Binding a nanobody to a FeoA protein from Sporomusaceae

The site on this FeoA family protein from Sporomusaceae poses a mixed chemical problem. Across a piece of helix, a loop and neighbouring strands, hydrophobic side chains lie beside a lysine, asparagines and glycines. A binder has to cover the nonpolar surface without stranding charges or backbone groups that would otherwise bond to water. All structures and outcomes here are computed, and none has been measured.

The target sequence: MNKPLSQLVPGQAGKVSKITGNSAIQRRMVNMGLAVGTKVEVQKYAPLGDPIEIKLKGFNLSLRKAEAALIVADIAADTDNRRAG

The starting nanobody: QVQLQESGGGLVQPGGSLRLSCAASGSNFALSLVGWYRQAPGKQREPVAISLASGKGLYAEPVKGRFTISRDNAQNKVYLQMNSLKPEDTAVYYCWLEDVGTLTESWGQGTQVTVSS

Computed backbone of the complex, before any changes:
């Protein structure tokens, strides 16, 4: 299942499957470490729902909700299973 | 093939400072995440700091405010300035790099940091 990061709840994890937007936006997201294939986990939302804190490579990174909306992740329902796609 | 070589480790008293360096070769350094992880005896390797390709630094909570990561894309080097060192910072510090296009990780051999009176 593919969802924008902005639609994940805290504790949900996924693998970046797509970055939407023009080439400048895509380069910016990649430079922040959010390339296609990267594992991410949503940690928490700030009290007003923006920004969103995610876990990346063992570190916390804050994203604006509008930024997180551009990053589509494939949600692993069971990370212990190895499934064909 | 990416190779990473750390330097700058050593023995220092509590409250002291050290600066770690890591030289990278064979990498697309400017388009890589680069950083530092550490492993103390009997513990799992844990994150310390990384520099995003944008140049933004991210830090683990135990080191925030004391450690500063920086990168030099012209020389293919990443640095970790470690201030206000504590005995709990004692560990082998590993340089880490990930090419963001291929997601290929590389690790250095490690440099020992010992904080002891």
């Amino acid at each position: 299942m593919n969802k924008p990061l902005s639609q994940l709840v805290p504790g949900q994890a996924g693998k970046v499957s797509k970055i939407t937007g023009n080439s400048a936006i895509q380069r910016r997201m990649v430079n922040m470490g959010l390339a296609v294939g990267t594992k991410v986990e949503v940690q928490k939302y700030a009290p007003l729902g923006d920004p969103i804190e995610i876990k990346l490579k063992g570190f916390n990174l804050s994203l604006r909700k509008a930024e997180a909306a551009l990053i589509v992740a494939d949600i692993a329902a069971d990370t212990d299973n190895r499934r064909a796609g | 093939q990416v190779q990473l070589q750390e330097s700058g480790g050593g023995l220092v008293q509590p409250g002291g400072s050290l600066r770690l360096s890591c030289a990278a070769s064979g990498s697309n350094f400017a388009l890589s995440l680069v950083g530092w992880y550490r492993q103390a005896p009997g513990k799992q390797r844990e994150p310390v700091a990384i520099s995003l390709a944008s140049g933004k630094g991210l830090y683990a909570e135990p080191v925030k405010g004391r450690f500063t990561i920086s990168r030099d894309n012209a020389q293919n080097k990443v640095y970790l300035q470690m201030n206000s060192l504590k005995p709990e910072d004692t560990a082998v510090y590993y340089c880490w790099l990930e090419d963001v296009g291929t997601l290929t990780e590389s690790w250095g051999q490690g440099t020992q940091v010992t904080v002891s009176s």

Numbering runs sequentially along each chain, not by an antibody scheme. At the outset, the nanobody's CDR2 meets target N31, M32, F59 and L61, while its framework residues Y37 and P47 lie against the target's K57–F59 stretch. CDR1 and CDR3 flank target K57, and CDR3 also reaches target V30 and G37. Every replacement is in the nanobody, and each mutant is made from and compared with the current lead, initially the starting design.

1. The triple replacement I50T, L52F and S54L in CDR2 is predicted to be strongly deleterious. The original residues pack against target F59, M32 and N31, respectively, and S54 also shares a backbone hydrogen bond with that asparagine. The mutant has no reliable pose, so the damage cannot be traced to any one contact.

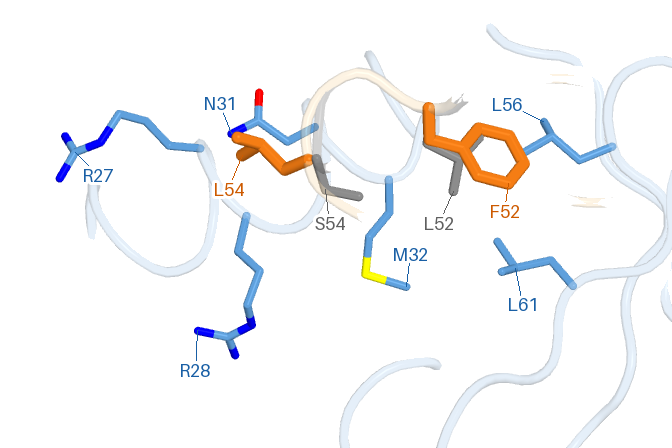
L52F and S54L, laid onto the earlier pose near target N31, M32 and L61, with old side chains gray, new ones orange and target residues blue. Throughout, dashed lines are the polar contacts of just the one model drawn; some don't hold up in repeat predictions, and the text doesn't count them.

2. K56R, also in CDR2, is predicted to be neutral. The lysine only grazes target L61, and arginine brushes target M32 and S62 as well. Exchanging one long cation for another at the rim seems to matter little, and the starting design stays.

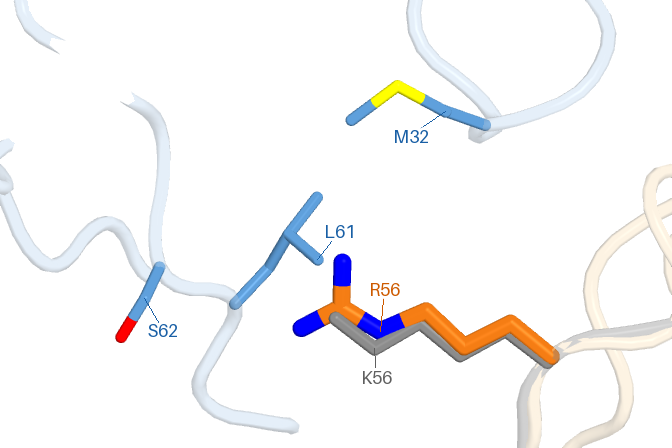
K56R beside target M32, L61 and S62.

3. Together, L58R, Y59V and W96D are predicted to be strongly deleterious. Nanobody R58 hydrogen-bonds to the backbone of target N60 and still contacts L61, but loses leucine's packing on target F59, which V59 no longer even grazes. In CDR3, tryptophan's packing on target K57 gives way to salt bridges from D96 and E105. The new polar contacts apparently do not repay the lost hydrophobic cover.

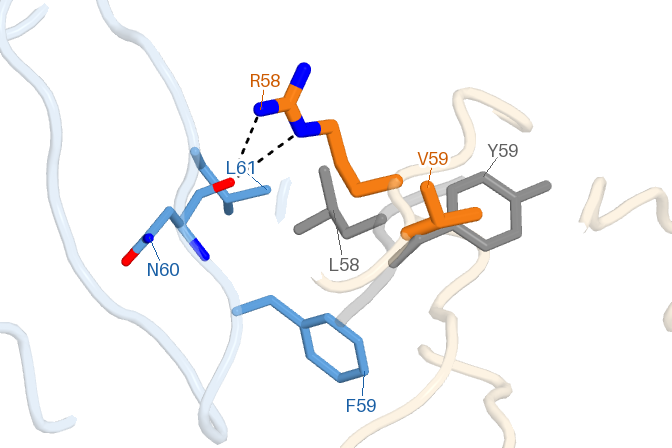
L58R and Y59V near target F59, N60 and L61.

4. On its own, I50T is predicted to be strongly deleterious. Threonine still packs on target F59, so the contact pattern does not explain the loss. It is smaller than isoleucine and carries a hydroxyl, which probably makes it a poorer partner for a phenyl ring.

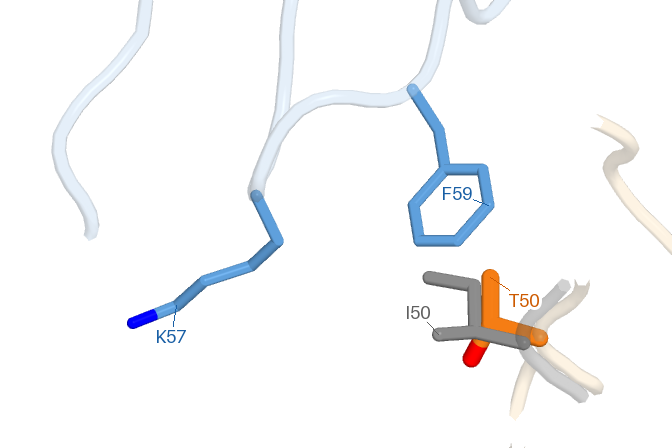
I50T with target K57 and F59.

5. I50F is likewise predicted to be strongly deleterious. Isoleucine's fit against target F59 is replaced by no dependable binding mode at all. Since both a smaller polar residue and a larger aromatic one fare badly, shape probably matters here as well as hydrophobicity.

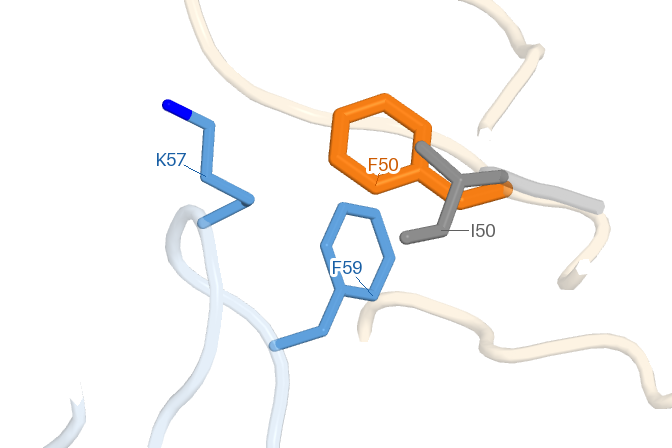
I50F near target K57 and F59.

6. For S54P, the predicted effect is strongly deleterious. Serine packs on target N31 and bonds to it backbone to backbone, whereas the proline mutant cannot be placed with confidence. Proline has no amide hydrogen and restricts the main chain, and either property could upset that pairing.

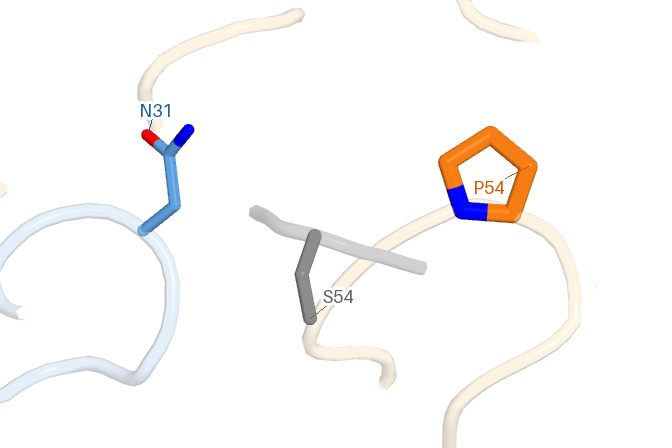
S54P laid onto the earlier pose beside target N31.

7. S54N is predicted to be beneficial, and this mutant becomes the current lead. Asparagine keeps both the backbone hydrogen bond and the packing on target N31. A compact polar residue seems compatible with this spot, but the unchanged contacts do not account for the gain.

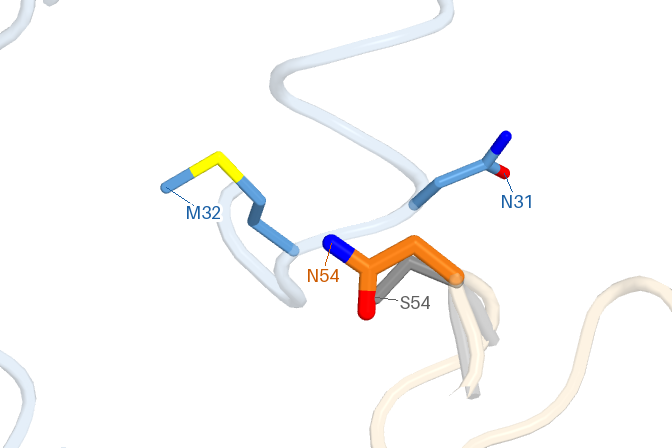
S54N beside target N31 and M32.

8. Combining L33I, Y59F and L103F is predicted to be strongly deleterious. In CDR1, I33 holds target K57 but misses leucine's contact with target G33, while nanobody position 59 stays marginal. In CDR3, F103 extends from target G37 onto V36 and T38. That wider footprint brings no net benefit, and no single replacement can be blamed.

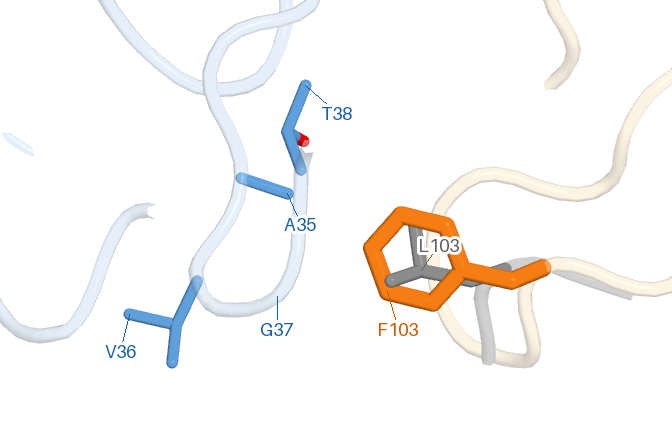
L103F alongside target A35, V36, G37 and T38.

9. A53H in CDR2 is predicted to be strongly deleterious. Histidine keeps the packing on target N31 and adds packing and a hydrogen bond at target V30, but alanine's backbone bond to N31 disappears. Nanobody N54 also loses target N31, and Y37 loses its packing on target F59, suggesting that the bulky ring shifts the binder.

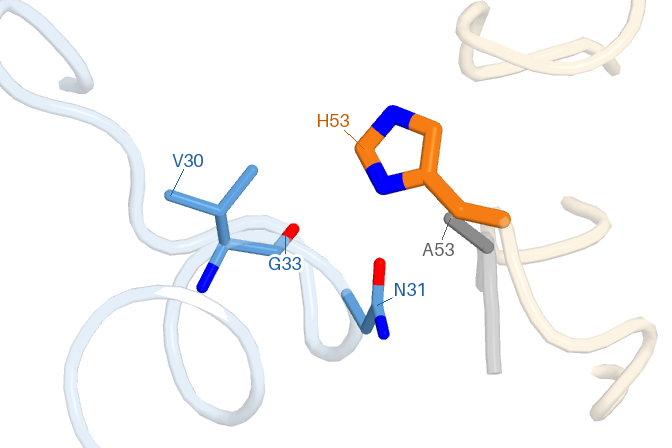
A53H near target V30, N31 and G33.

10. The set I50M, L58I and E98W is predicted to be neutral and is not carried forward. Nanobody M50 and I58 both cover target F59 and L61, though position 50 gives up a contact with target K57. In CDR3, W98 trades glutamate's salt bridge for packing on target G33, T38, L56 and K57, and nanobody E105 takes over the charge pairing. Nanobody N54 loses target N31, so gains and losses may cancel.

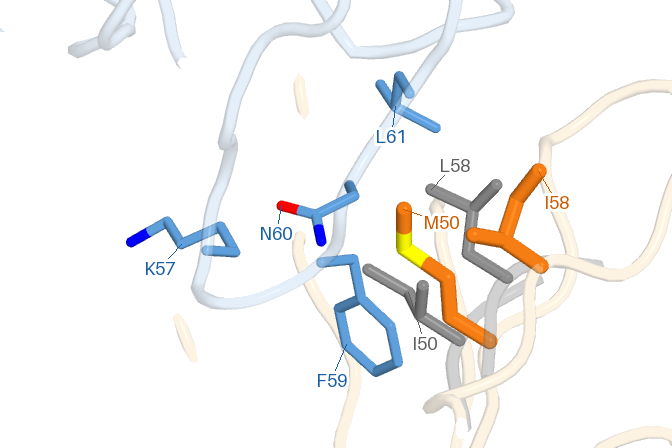
L58I and I50M with target K57, F59, N60 and L61.

11. K56R, now alongside N54, is again predicted to be neutral. Arginine lightly touches target L61 and S62, where lysine touches only the leucine, and nanobody N54 stops packing on target N31. The current lead is unchanged.

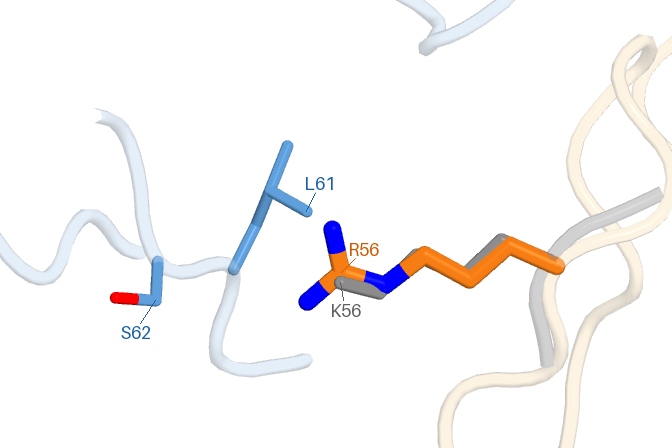
K56R near target L61 and S62.

12. L31F, I50L and N54M are jointly predicted to be deleterious. In CDR1, F31 loses leucine's faint contact with target N31, and L50 retains target F59 but not K57. Nanobody M54 packs on target N31 without the backbone hydrogen bond. That missing bond is a plausible cost, although it is not isolated here.

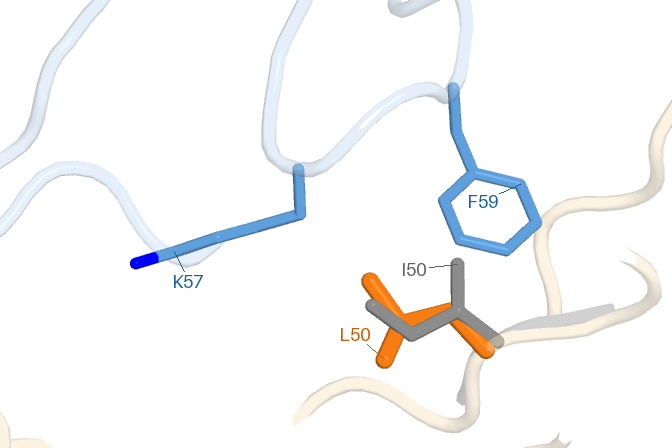
I50L with target K57 and F59.

13. With N54R, L58I and L103Y, the predicted outcome is strongly deleterious. These positions contact target N31, the F59 and L61 pair, and G37, respectively, but the mutant yields no trustworthy pose. L58I is part of neutral mutant 10, so suspicion leans toward the two larger side chains.

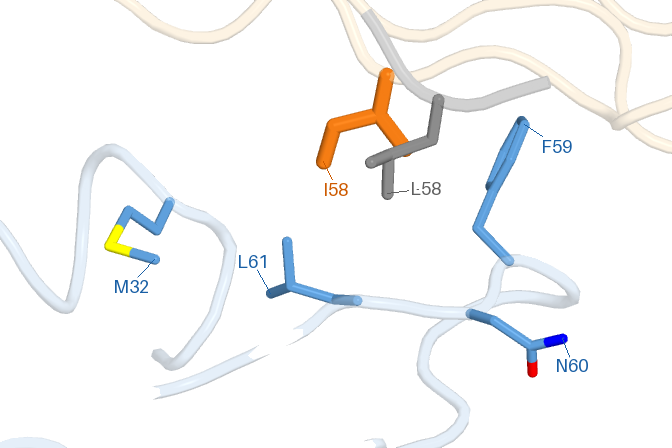
L58I near target M32, F59, N60 and L61.

14. T104P in CDR3 is predicted to be strongly deleterious. Neither residue makes a lasting target contact, yet nanobody L103, Y37 and N54 lose their packing on target G37, F59 and N31, respectively. Proline probably acts indirectly, by distorting the backbone that supports CDR3.

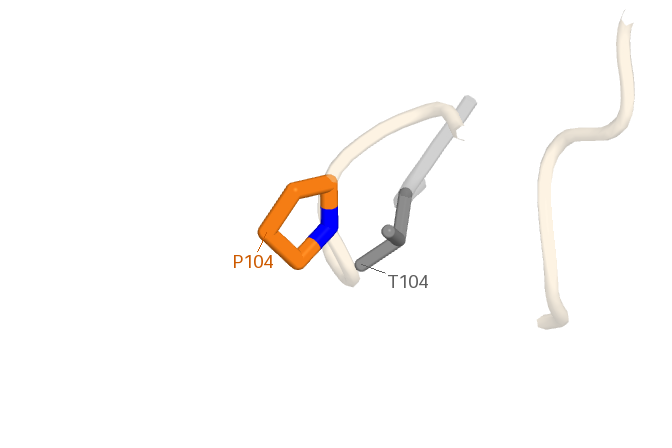
T104P, with no target residue close enough to be drawn.

15. A53P is predicted to be beneficial and joins N54 in the current lead. Proline packs on target N31 but forfeits alanine's backbone bond to it. In exchange, nanobody N54 gains another hydrogen bond to that residue's backbone, and V100 reaches target G33. The ring may hold CDR2 in a shape that presents position 54 well.

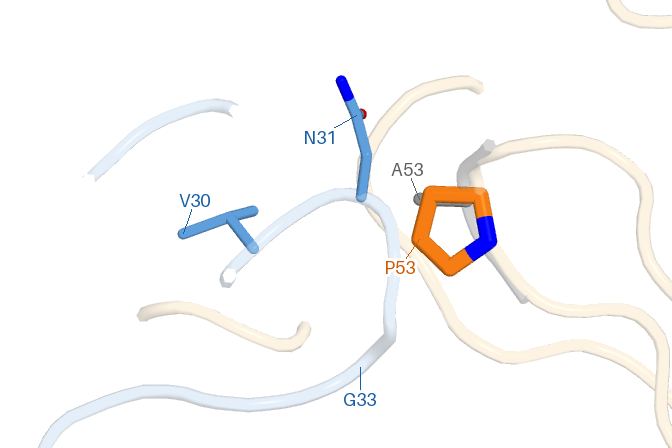
A53P beside target V30, N31 and G33.

16. The single replacement L33Y is predicted to be strongly deleterious. Tyrosine keeps leucine's packing on target K57, and both packs on target G33 and hydrogen-bonds to its backbone. Nanobody I50 gains target K57, but N54 loses its extra bond to target N31. Accommodating the large ring may pull CDR2 out of register.

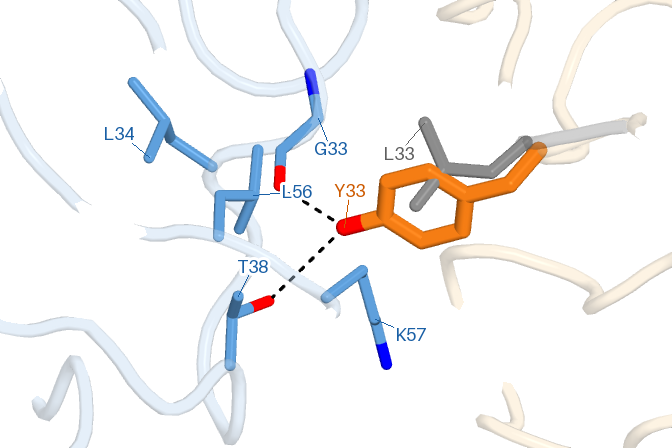
L33Y among target G33, L34, T38, L56 and K57.

17. Taken together, L33I, K56R and D99E are predicted to be neutral, so none is kept. Nanobody I33 adds target G33 to its contact with K57, and R56 now packs properly on target L61. CDR3 position 99 has no steady target contact with either acid. The added packing brings no evident net gain.

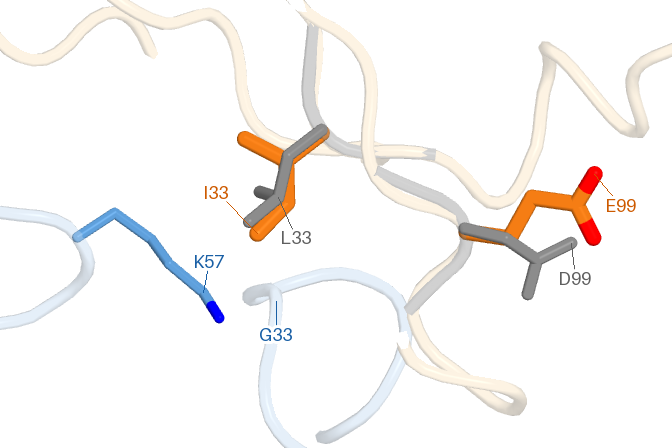
L33I and D99E near target G33 and K57.

18. P53G is predicted to be strongly deleterious. Glycine restores the backbone bond from position 53 to target N31 but does not pack on it. Nanobody N54 loses its own packing and its extra bond there, and V100 leaves target G33. This fits the idea that a small, rigid residue at 53 organizes its neighbours.

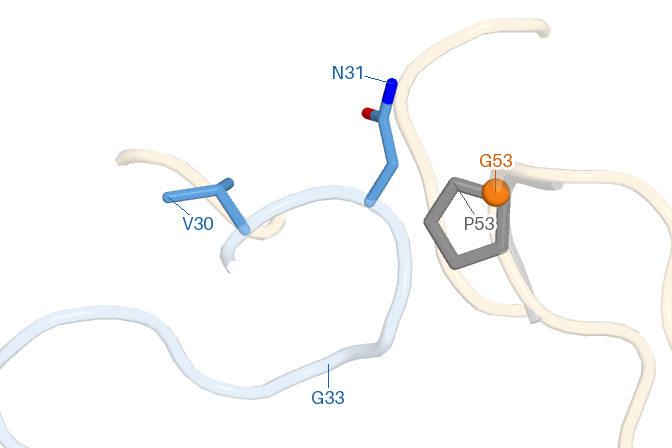
P53G near target V30, N31 and G33.

19. The combination L33I, N54S and G101L is predicted to be beneficial and becomes the current lead. Nanobody I33 packs on target G33 as well as K57, and S54 keeps all of asparagine's interactions with target N31. In CDR3, L101 packs on target V30, where glycine makes no steady contact. That hydrophobic addition is an attractive explanation, but no mutant tests it alone.

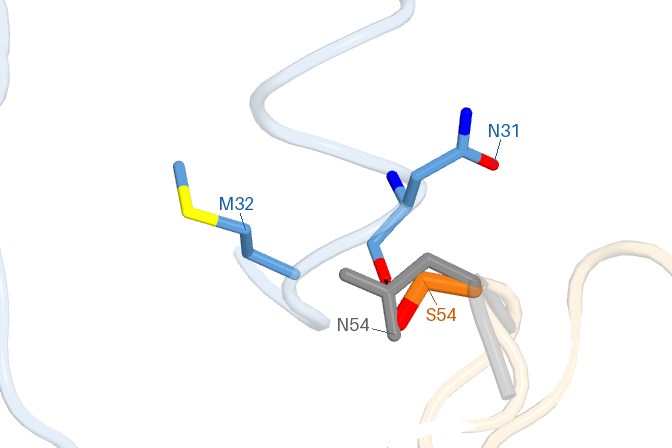
N54S beside target N31 and M32.

This last mutant is the best design overall, and its predicted improvement over the start is large, with a confidently modelled interface. It carries L33I, A53P and G101L, and position 54 has returned to serine.

The final nanobody: QVQLQESGGGLVQPGGSLRLSCAASGSNFALSIVGWYRQAPGKQREPVAISLPSGKGLYAEPVKGRFTISRDNAQNKVYLQMNSLKPEDTAVYYCWLEDVLTLTESWGQGTQVTVSS

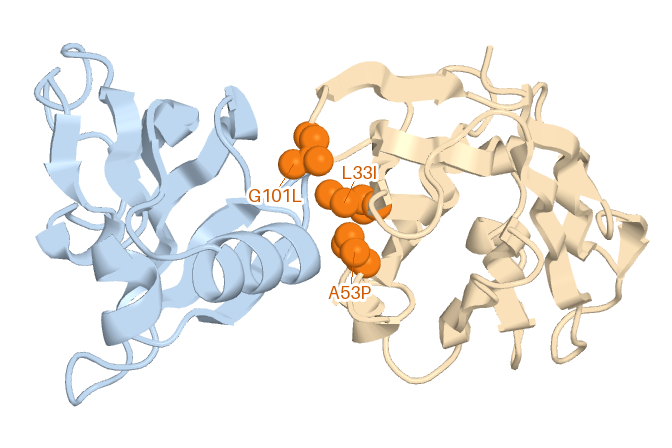
The final complex, with the target pale blue, the nanobody pale orange and side chains that differ from the start as orange spheres.

For this target, the predictions favor close-fitting hydrophobic cover over target F59, L61 and M32, supplied by nanobody I50, L58 and L52 with framework Y37 and P47. At target N31 they favor proline at nanobody position 53, followed by serine or asparagine at 54 making backbone hydrogen bonds. Target K57 is best served, in these models, by packing from I33 and W96, a backbone bond from Y37 and an acidic partner such as E98. Aliphatic residues at nanobody positions 100, 101 and 103 complete the interface over target V30, G33 and G37.

The predictions argue against threonine or phenylalanine at nanobody position 50, histidine or glycine at 53, tyrosine at 33, and proline at 54 or 104. Long side chains at 54, aromatics at 103 and charges at 58 and 96 also look unfavorable, though they appear only in combinations. An added contact is a poor guide by itself, especially when it comes at the expense of those with target N31 or F59.